# Designing a minibinder against a TetR/AcrR family regulator

The binder covers a largely helical surface of a TetR/AcrR family transcriptional regulator from Actinomycetes, where methionines, alanines and aromatic rings lie between acidic patches.

Target sequence: MYRSETARAAPPGSSVHTAIVDAAVTCIRQHGIERASISAIALRAGVSRPTVYAYFETRDALVGAAMERTAADVAGRVVASARRRARTAAEFAVEALVVARREFRKEPAFYPISHARTDPWAVDQQLTEEALAMTRAILAPIVDYDPRLEPHLDEITETLVRWLLSLLMYDTPRTSTEPKLRAYLRRVVVLPQIGHE

Starting binder, 86 residues: MSERERRRLERDLRRLLRAIERGDVEKARELAFRIQRDNGASPFFFLFVMSGVMPESFGLPLSEREAVEWAKRVVRRFAKYHGIEV

The predicted pose of the binder on its target:
Amino acid sequence: MYRSETARAAPPGSSVHTAIVDAAVTCIRQHGIERASISAIALRAGVSRPTVYAYFETRDALVGAAMERTAADVAGRVVASARRRARTAAEFAVEALVVARREFRKEPAFYPISHARTDPWAVDQQLTEEALAMTRAILAPIVDYDPRLEPHLDEITETLVRWLLSLLMYDTPRTSTEPKLRAYLRRVVVLPQIGHE
Amino acid sequence: MSERERRRLERDLRRLLRAIERGDVEKARELAFRIQRDNGASPFFFLFVMSGVMPESFGLPLSEREAVEWAKRVVRRFAKYHGIEV
């Protein structure tokens, strides 16, 4: 049984709640977390400050919800883009890496972690049981290409996280553009062959 | 980190653990974000905590007990990194 949520969420769709979260995501992207005030968000959402407070008791809760939405959007874009290009599990893994690197480089919230300069704790957490389980949940669609991969999904996930961390930290001529990166990864990304006959 | 900053962090971590234990999702979200903002630049502390607070939103098949322990492990690992026992 999951814990009950105390947030006063409006119905999905054209709801005021959605408009407020969307405005917060945009404010953070354009101006940074520090300048994403309730007043700025309300203005962008086209609502009053009291209306924002009806849905989010504090600024920190609203910014947190915007960060959750951003993370979900990034994960969704990685999977959707990989599915569009991939016909095999290996191709899915390659595309997931290419798109994930692009997304992390573009999102201000993830930028410091991409360079590993300002948050050593966060870098240290990327291979913990919790981080790998979250990443595994995102990568689970890879088994749609070959169900025999499921017993190996933990290893596949760890391998792809290690590749991604390296690709975010370092660049060479081989990885300098997406076509070059894709060509390189297609040559070297290999998935388990267990059950292949 | 100053002694004042350390005492504030410890207080906020203990408040976060209490919110997690009682299932107060909105307070947990608020505190996890505040702690991350005040003590780190990246969203990963926040997201790892919230994955235990709201595991279904992250696609995690955790029982209520497992989810609480998951979130608390993340908080305690962060505390230990900063030399704090909670």

Binder helix 2 lies against the target's Asp60 to Glu68, helix 3 spans target Met67, Phe110 and Met134, and helix 4 meets target Trp121 and Glu130. All structures and binding outcomes here are computed, not measured.

1. Phe45Val/Arg77Tyr is strongly disfavored by the calculation relative to the start. Binder Phe45 rests on target Trp121, while Arg77 hydrogen-bonds to target Gln125 and pairs with Glu130. The variant cannot be placed reliably, perhaps for want of the ring at 45, the charge at 77, or both.

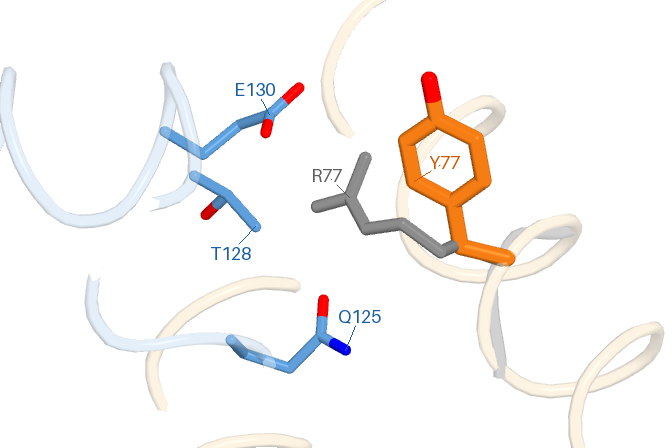
Arg77Tyr overlaid on the earlier pose near Gln125, Thr128 and Glu130, with the old side chain gray, the new orange and target residues blue. These views use one predicted model apiece and draw its polar contacts as dashes; the text goes by what most predictions agree on, which may be fewer bonds.

2. Glu30Lys/Val74Leu gives a large predicted loss. Lysine removes a negative charge near target Asp60, but forms no salt bridge and only grazes Thr58, while binder Arg34 loses its bridge to that aspartate. Leu74 keeps valine's contact with target Glu130 but leaves Trp121.

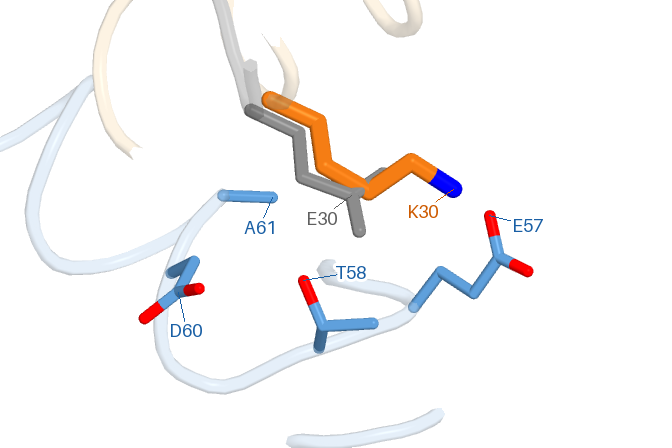
Glu30Lys beside target Glu57, Thr58, Asp60 and Ala61.

3. Glu64Ser/Phe78Val underperforms in silico. Binder position 64 has no steady contact either way, and Val78 still touches target Trp121. The pose shifts, however, and binder Ser42 loses its backbone hydrogen bond to target Asp119. The smaller side chain may brace the tryptophan less well.

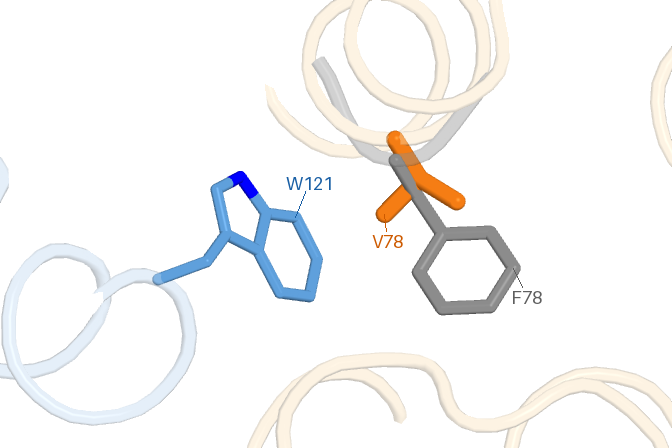
Phe78Val with target Trp121.

4. Arg37Lys/Leu60Ala is a much poorer predicted binder. Lysine preserves the salt bridge to target Asp60, but alanine scarcely reaches target Met134, where leucine covered both it and Ala133. Lost hydrophobic packing is a plausible cause, though the edits are not separated.

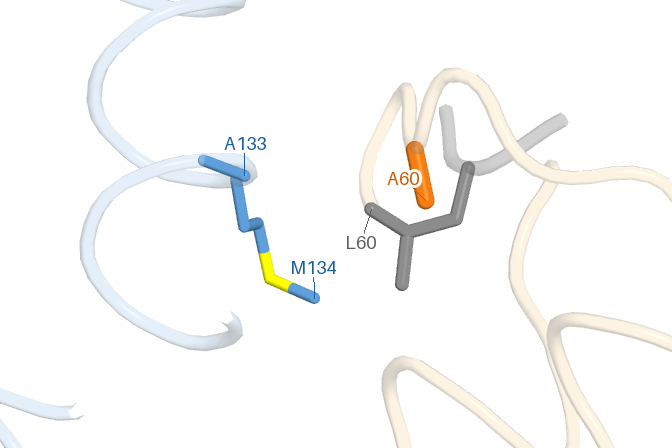
Leu60Ala with target Ala133 and Met134.

5. Glu26His/Met50Leu/Gly52Tyr is expected to reduce affinity sharply. Beforehand, binder Glu26 and Met50 only brush target Ala61 and Glu68, respectively, and binder Gly52 has no stable partner. These sparse contacts do not explain why the variant lacks a dependable pose.

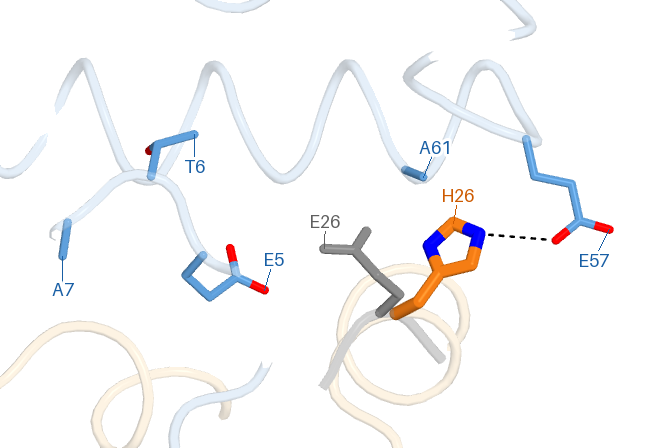
Glu26His with target Glu5, Thr6, Ala7, Glu57 and Ala61.

6. Ile20Tyr/Gly23Phe/Leu62Phe falls far below the start in silico. None of the original residues steadily touches the target, yet the binding mode becomes uncertain. The added rings might disturb the binder's own fold; the contacts give no answer.

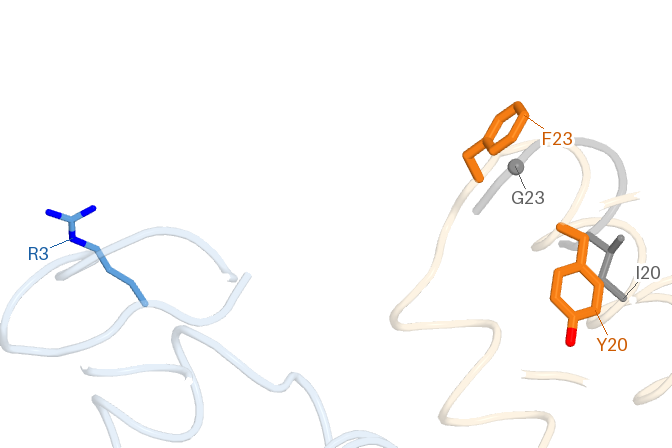
Gly23Phe and Ile20Tyr with target Arg3.

7. Glu30Ala/Phe33Tyr brings a predicted gain and becomes the best design so far. Glu30 lay on target Thr58, close to the like charge of Asp60; alanine instead fits against Asp60 and Ala61, possibly easing repulsion. Tyr33 retains the ring's contacts with target Asp60, Val63 and Met67 while giving up target Ile33. Neither edit can be credited alone.

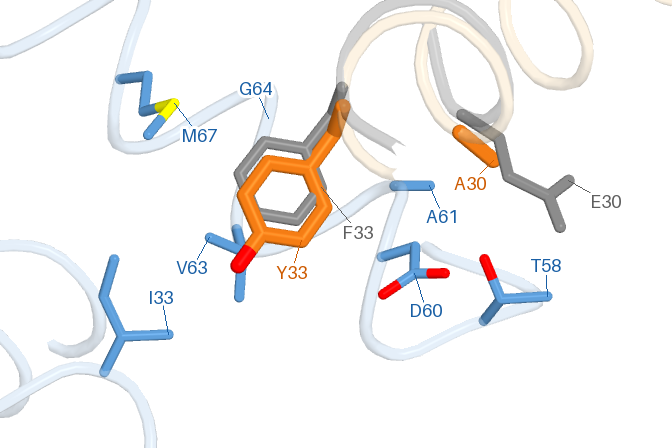
Phe33Tyr and Glu30Ala with target Ile33, Thr58, Asp60, Ala61, Val63 and Met67.

8. Glu26Gln/Phe44Leu outperforms variant 7 in silico, and both edits are kept. Where glutamate hardly met the target, the Gln26 amide hydrogen-bonds to the backbone of target Tyr55 and Glu57. Leu44 trades phenylalanine's contacts with target Phe104, Phe110, Ile113 and Ala122 for Pro112, and binder Arg73 gains a salt bridge to target Glu129. The new polar contacts may outweigh the packing given up.

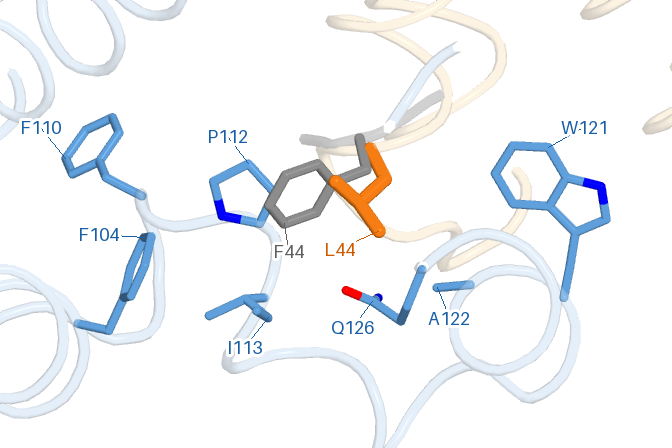
Phe44Leu among target Phe104, Phe110, Pro112, Ile113 and Ala122.

9. Tyr33Asn/Phe46Val/Arg73Tyr is heavily disfavored by the calculation against variant 8, and no credible pose emerges. The edits remove the rings at 33 and 46, both lying on target Met67, together with the charge that pairs with target Glu129 and Glu130. Any of these could matter.

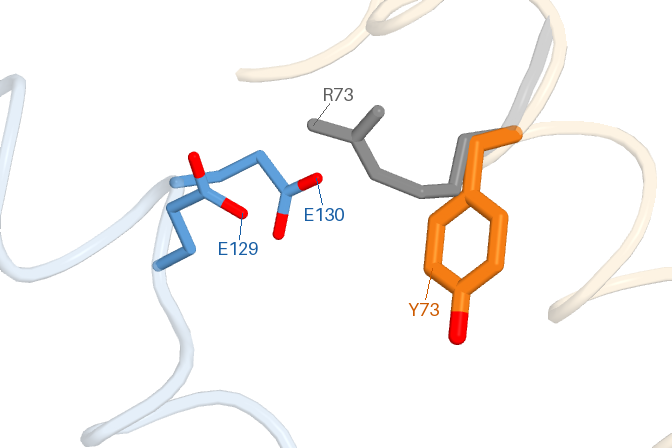
Arg73Tyr overlaid on the earlier pose, with target Glu129 and Glu130.

10. Gln36Met/Leu47Phe/Tyr81His is a better predicted binder and replaces variant 8 as the best design so far. Met36 settles onto target Met67, which glutamine only skimmed. Phe47 extends leucine's contact with target Ala71 to Met67 and Phe110, and His81 keeps target Trp121 while adding Pro120. Fuller coverage of this nonpolar surface probably helps, though each edit's share is unknown.

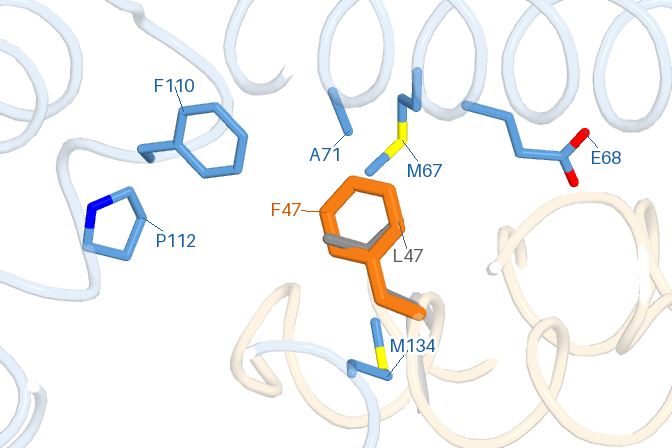
Leu47Phe with target Met67, Ala71, Phe110 and their neighbors.

11. Pro43Tyr/Phe78Tyr leaves predicted binding about level with variant 10 and is not carried forward. Tyr43 exchanges proline's contact with target Pro112 for Met67, Ala109 and Phe110, while Tyr78 stays on target Trp121 as phenylalanine did. Broader contact brings no evident net benefit here.

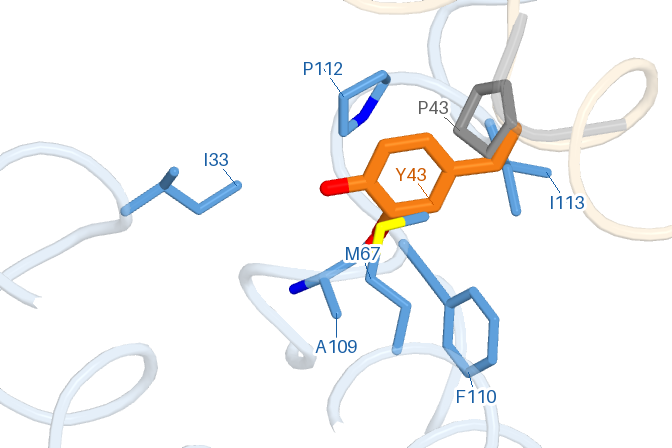
Pro43Tyr with target Met67, Ala109, Phe110 and Pro112.

12. With Tyr33Leu/Met50Glu/Arg77Gln the predicted loss is large, and the binder's placement is unresolved. Position 33 loses its ring, and glutamine cannot reproduce Arg77's salt bridge to target Glu130. Glu50 also puts an acid where methionine grazed target Glu68, which could be repulsive.

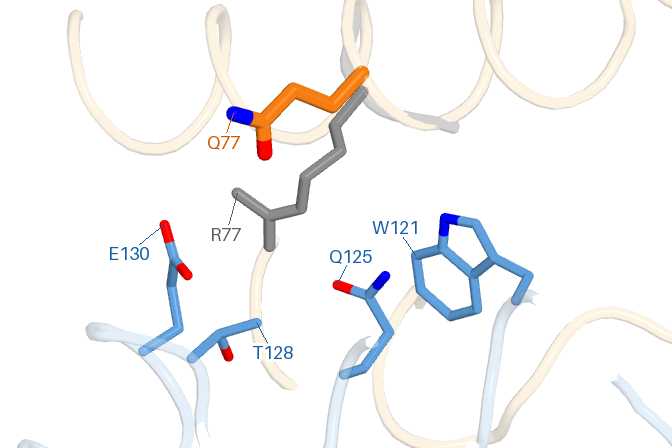
Arg77Gln overlaid on the earlier pose, with target Trp121, Gln125, Thr128 and Glu130.

13. Arg34Phe/His81Gln underperforms badly in silico. Phe34 touches target Asp60 but cannot pair with its charge as arginine did, and in the shifted pose binder Arg37 swaps that aspartate for target Glu34. Gln81 leaves target Pro120 and Trp121 for glancing contact with Asp124 and Gln125. Both helices thus seem less well anchored.

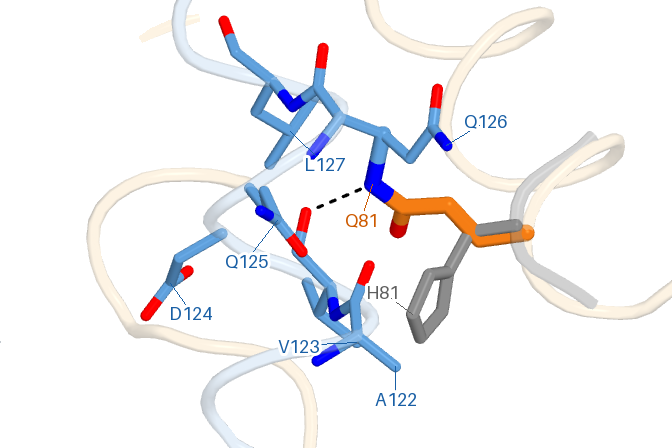
His81Gln, with the old binder overlaid on the new pose, beside target Ala122 to Leu127.

14. Arg29Asn/Phe46Trp is expected to reduce affinity greatly, and yields no trustworthy pose. Arg29 runs along target Ala61, Gly64 and Ala65 and bridges to Glu68, which short, neutral asparagine cannot match. Phe46 sits over target Gly64, Met67 and Glu68, where tryptophan may be too bulky.

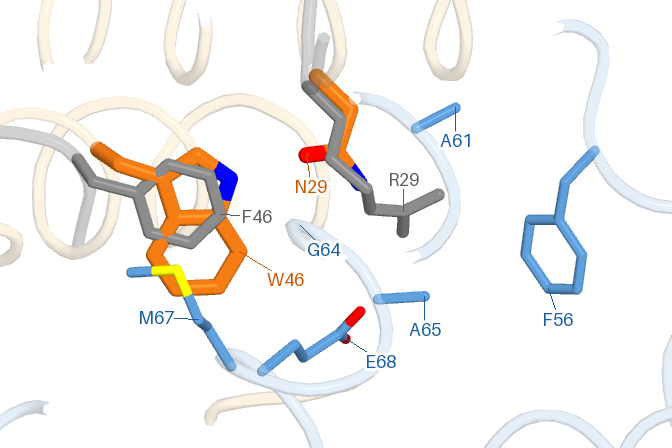
Arg29Asn and Phe46Trp with target Ala61, Gly64, Ala65, Met67 and Glu68.

15. Tyr33Lys/Phe78Glu makes a far poorer predicted binder, with no settled pose. Charged side chains replace the rings that covered target Val63 and Met67 on one side and Trp121 on the other. Burying charge there is presumably costly, even with target Asp60 near position 33.

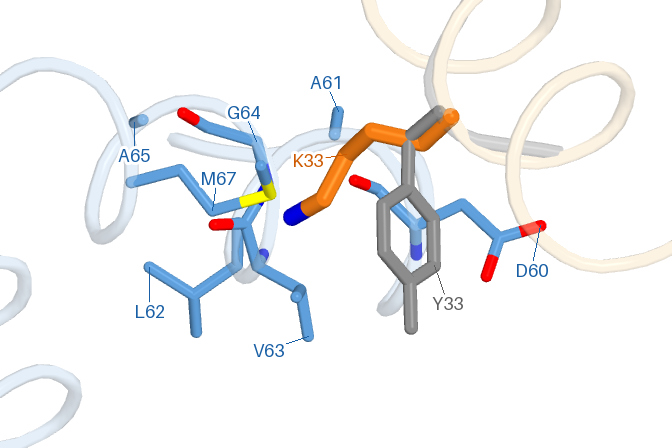
Tyr33Lys overlaid on the earlier pose, with target Asp60, Val63, Gly64 and Met67.

16. Arg73Lys/Val74Ile/Arg77Tyr is strongly disfavored by the calculation. Lys73 bridges to target Glu130 but no longer Glu129, and Ile74 touches Glu130 as valine did. Tyr77 loses both the hydrogen bond to target Gln125 and the bridge to Glu130. A thinner polar network is the likely cause: every variant replacing Arg77 fares poorly, though always alongside other edits.

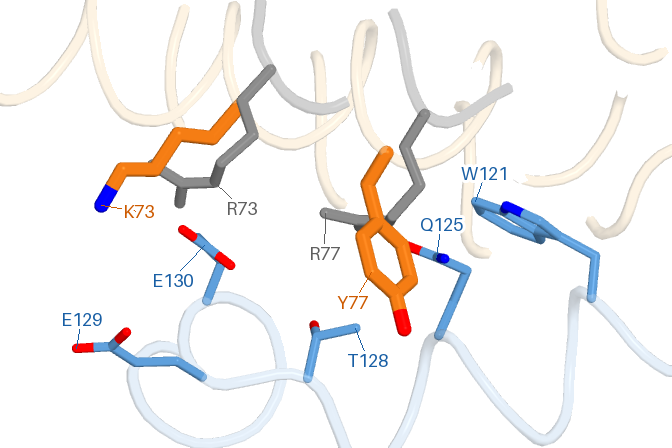
Arg77Tyr and Arg73Lys with target Trp121, Gln125, Glu129 and Glu130.

17. Ala30Glu/Tyr33Phe/Phe78Tyr makes little predicted difference and is not kept. Glu30 again approaches target Asp60, Phe33 regains target Ile33, and Tyr78 holds target Trp121. Since this undoes variant 7 without clear cost, that earlier gain may depend on the surrounding sequence, or Tyr78 may compensate. Repulsion at binder position 30 does not appear decisive.

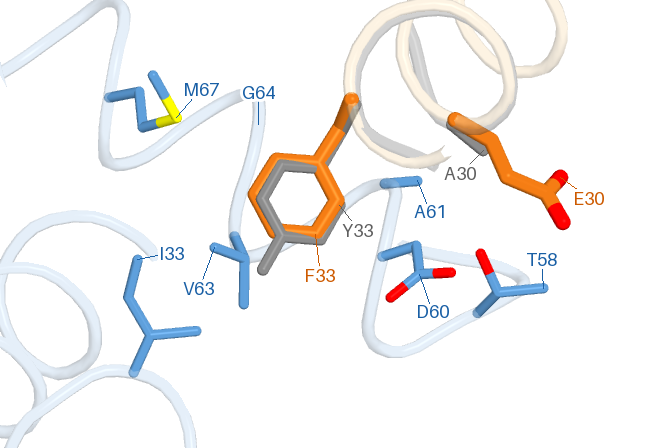
Tyr33Phe and Ala30Glu with target Ile33, Thr58, Asp60, Ala61, Val63 and Met67.

The best design overall is variant 10, which carries Glu26Gln/Glu30Ala/Phe33Tyr/Gln36Met/Phe44Leu/Leu47Phe/Tyr81His. It is a far better predicted binder than the start, and its interface is modelled with confidence.

Final sequence: MSERERRRLERDLRRLLRAIERGDVQKARALAYRIMRDNGASPLFFFFVMSGVMPESFGLPLSEREAVEWAKRVVRRFAKHHGIEV

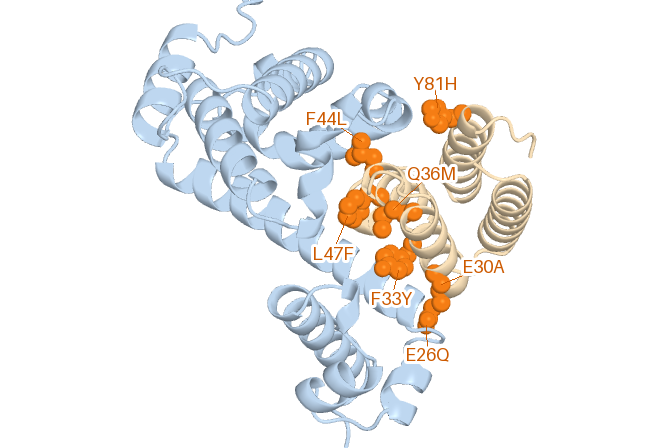
The final complex, with the target pale blue, the binder pale orange and side chains that differ from the start as orange spheres.

Against this target, the predictions favor a hydrophobic center flanked by positive charge. Around target Met67, they favor phenylalanine or tyrosine at binder position 33, phenylalanine at 46 and 47, and methionine at 36. Target Trp121 is best met by rings at binder positions 45, 78 and 81, and target Met134 by large nonpolar residues such as binder Phe48, Phe58 and Leu60. At the edges, the preferred designs keep binder arginines at 29 for target Glu68, at 34 and 37 for target Asp60, and at 73 and 77 for the target's Glu129 and Glu130 patch. Binder Gln26, which reaches the target backbone, is favored together with Leu44.

The calculations disfavor variants that strip those arginines, replace the rings at 33, 45, 46 or 78 with small or charged side chains, shorten Leu60, or add several bulky rings away from the interface. Because every variant combines edits, each single-position preference remains an inference.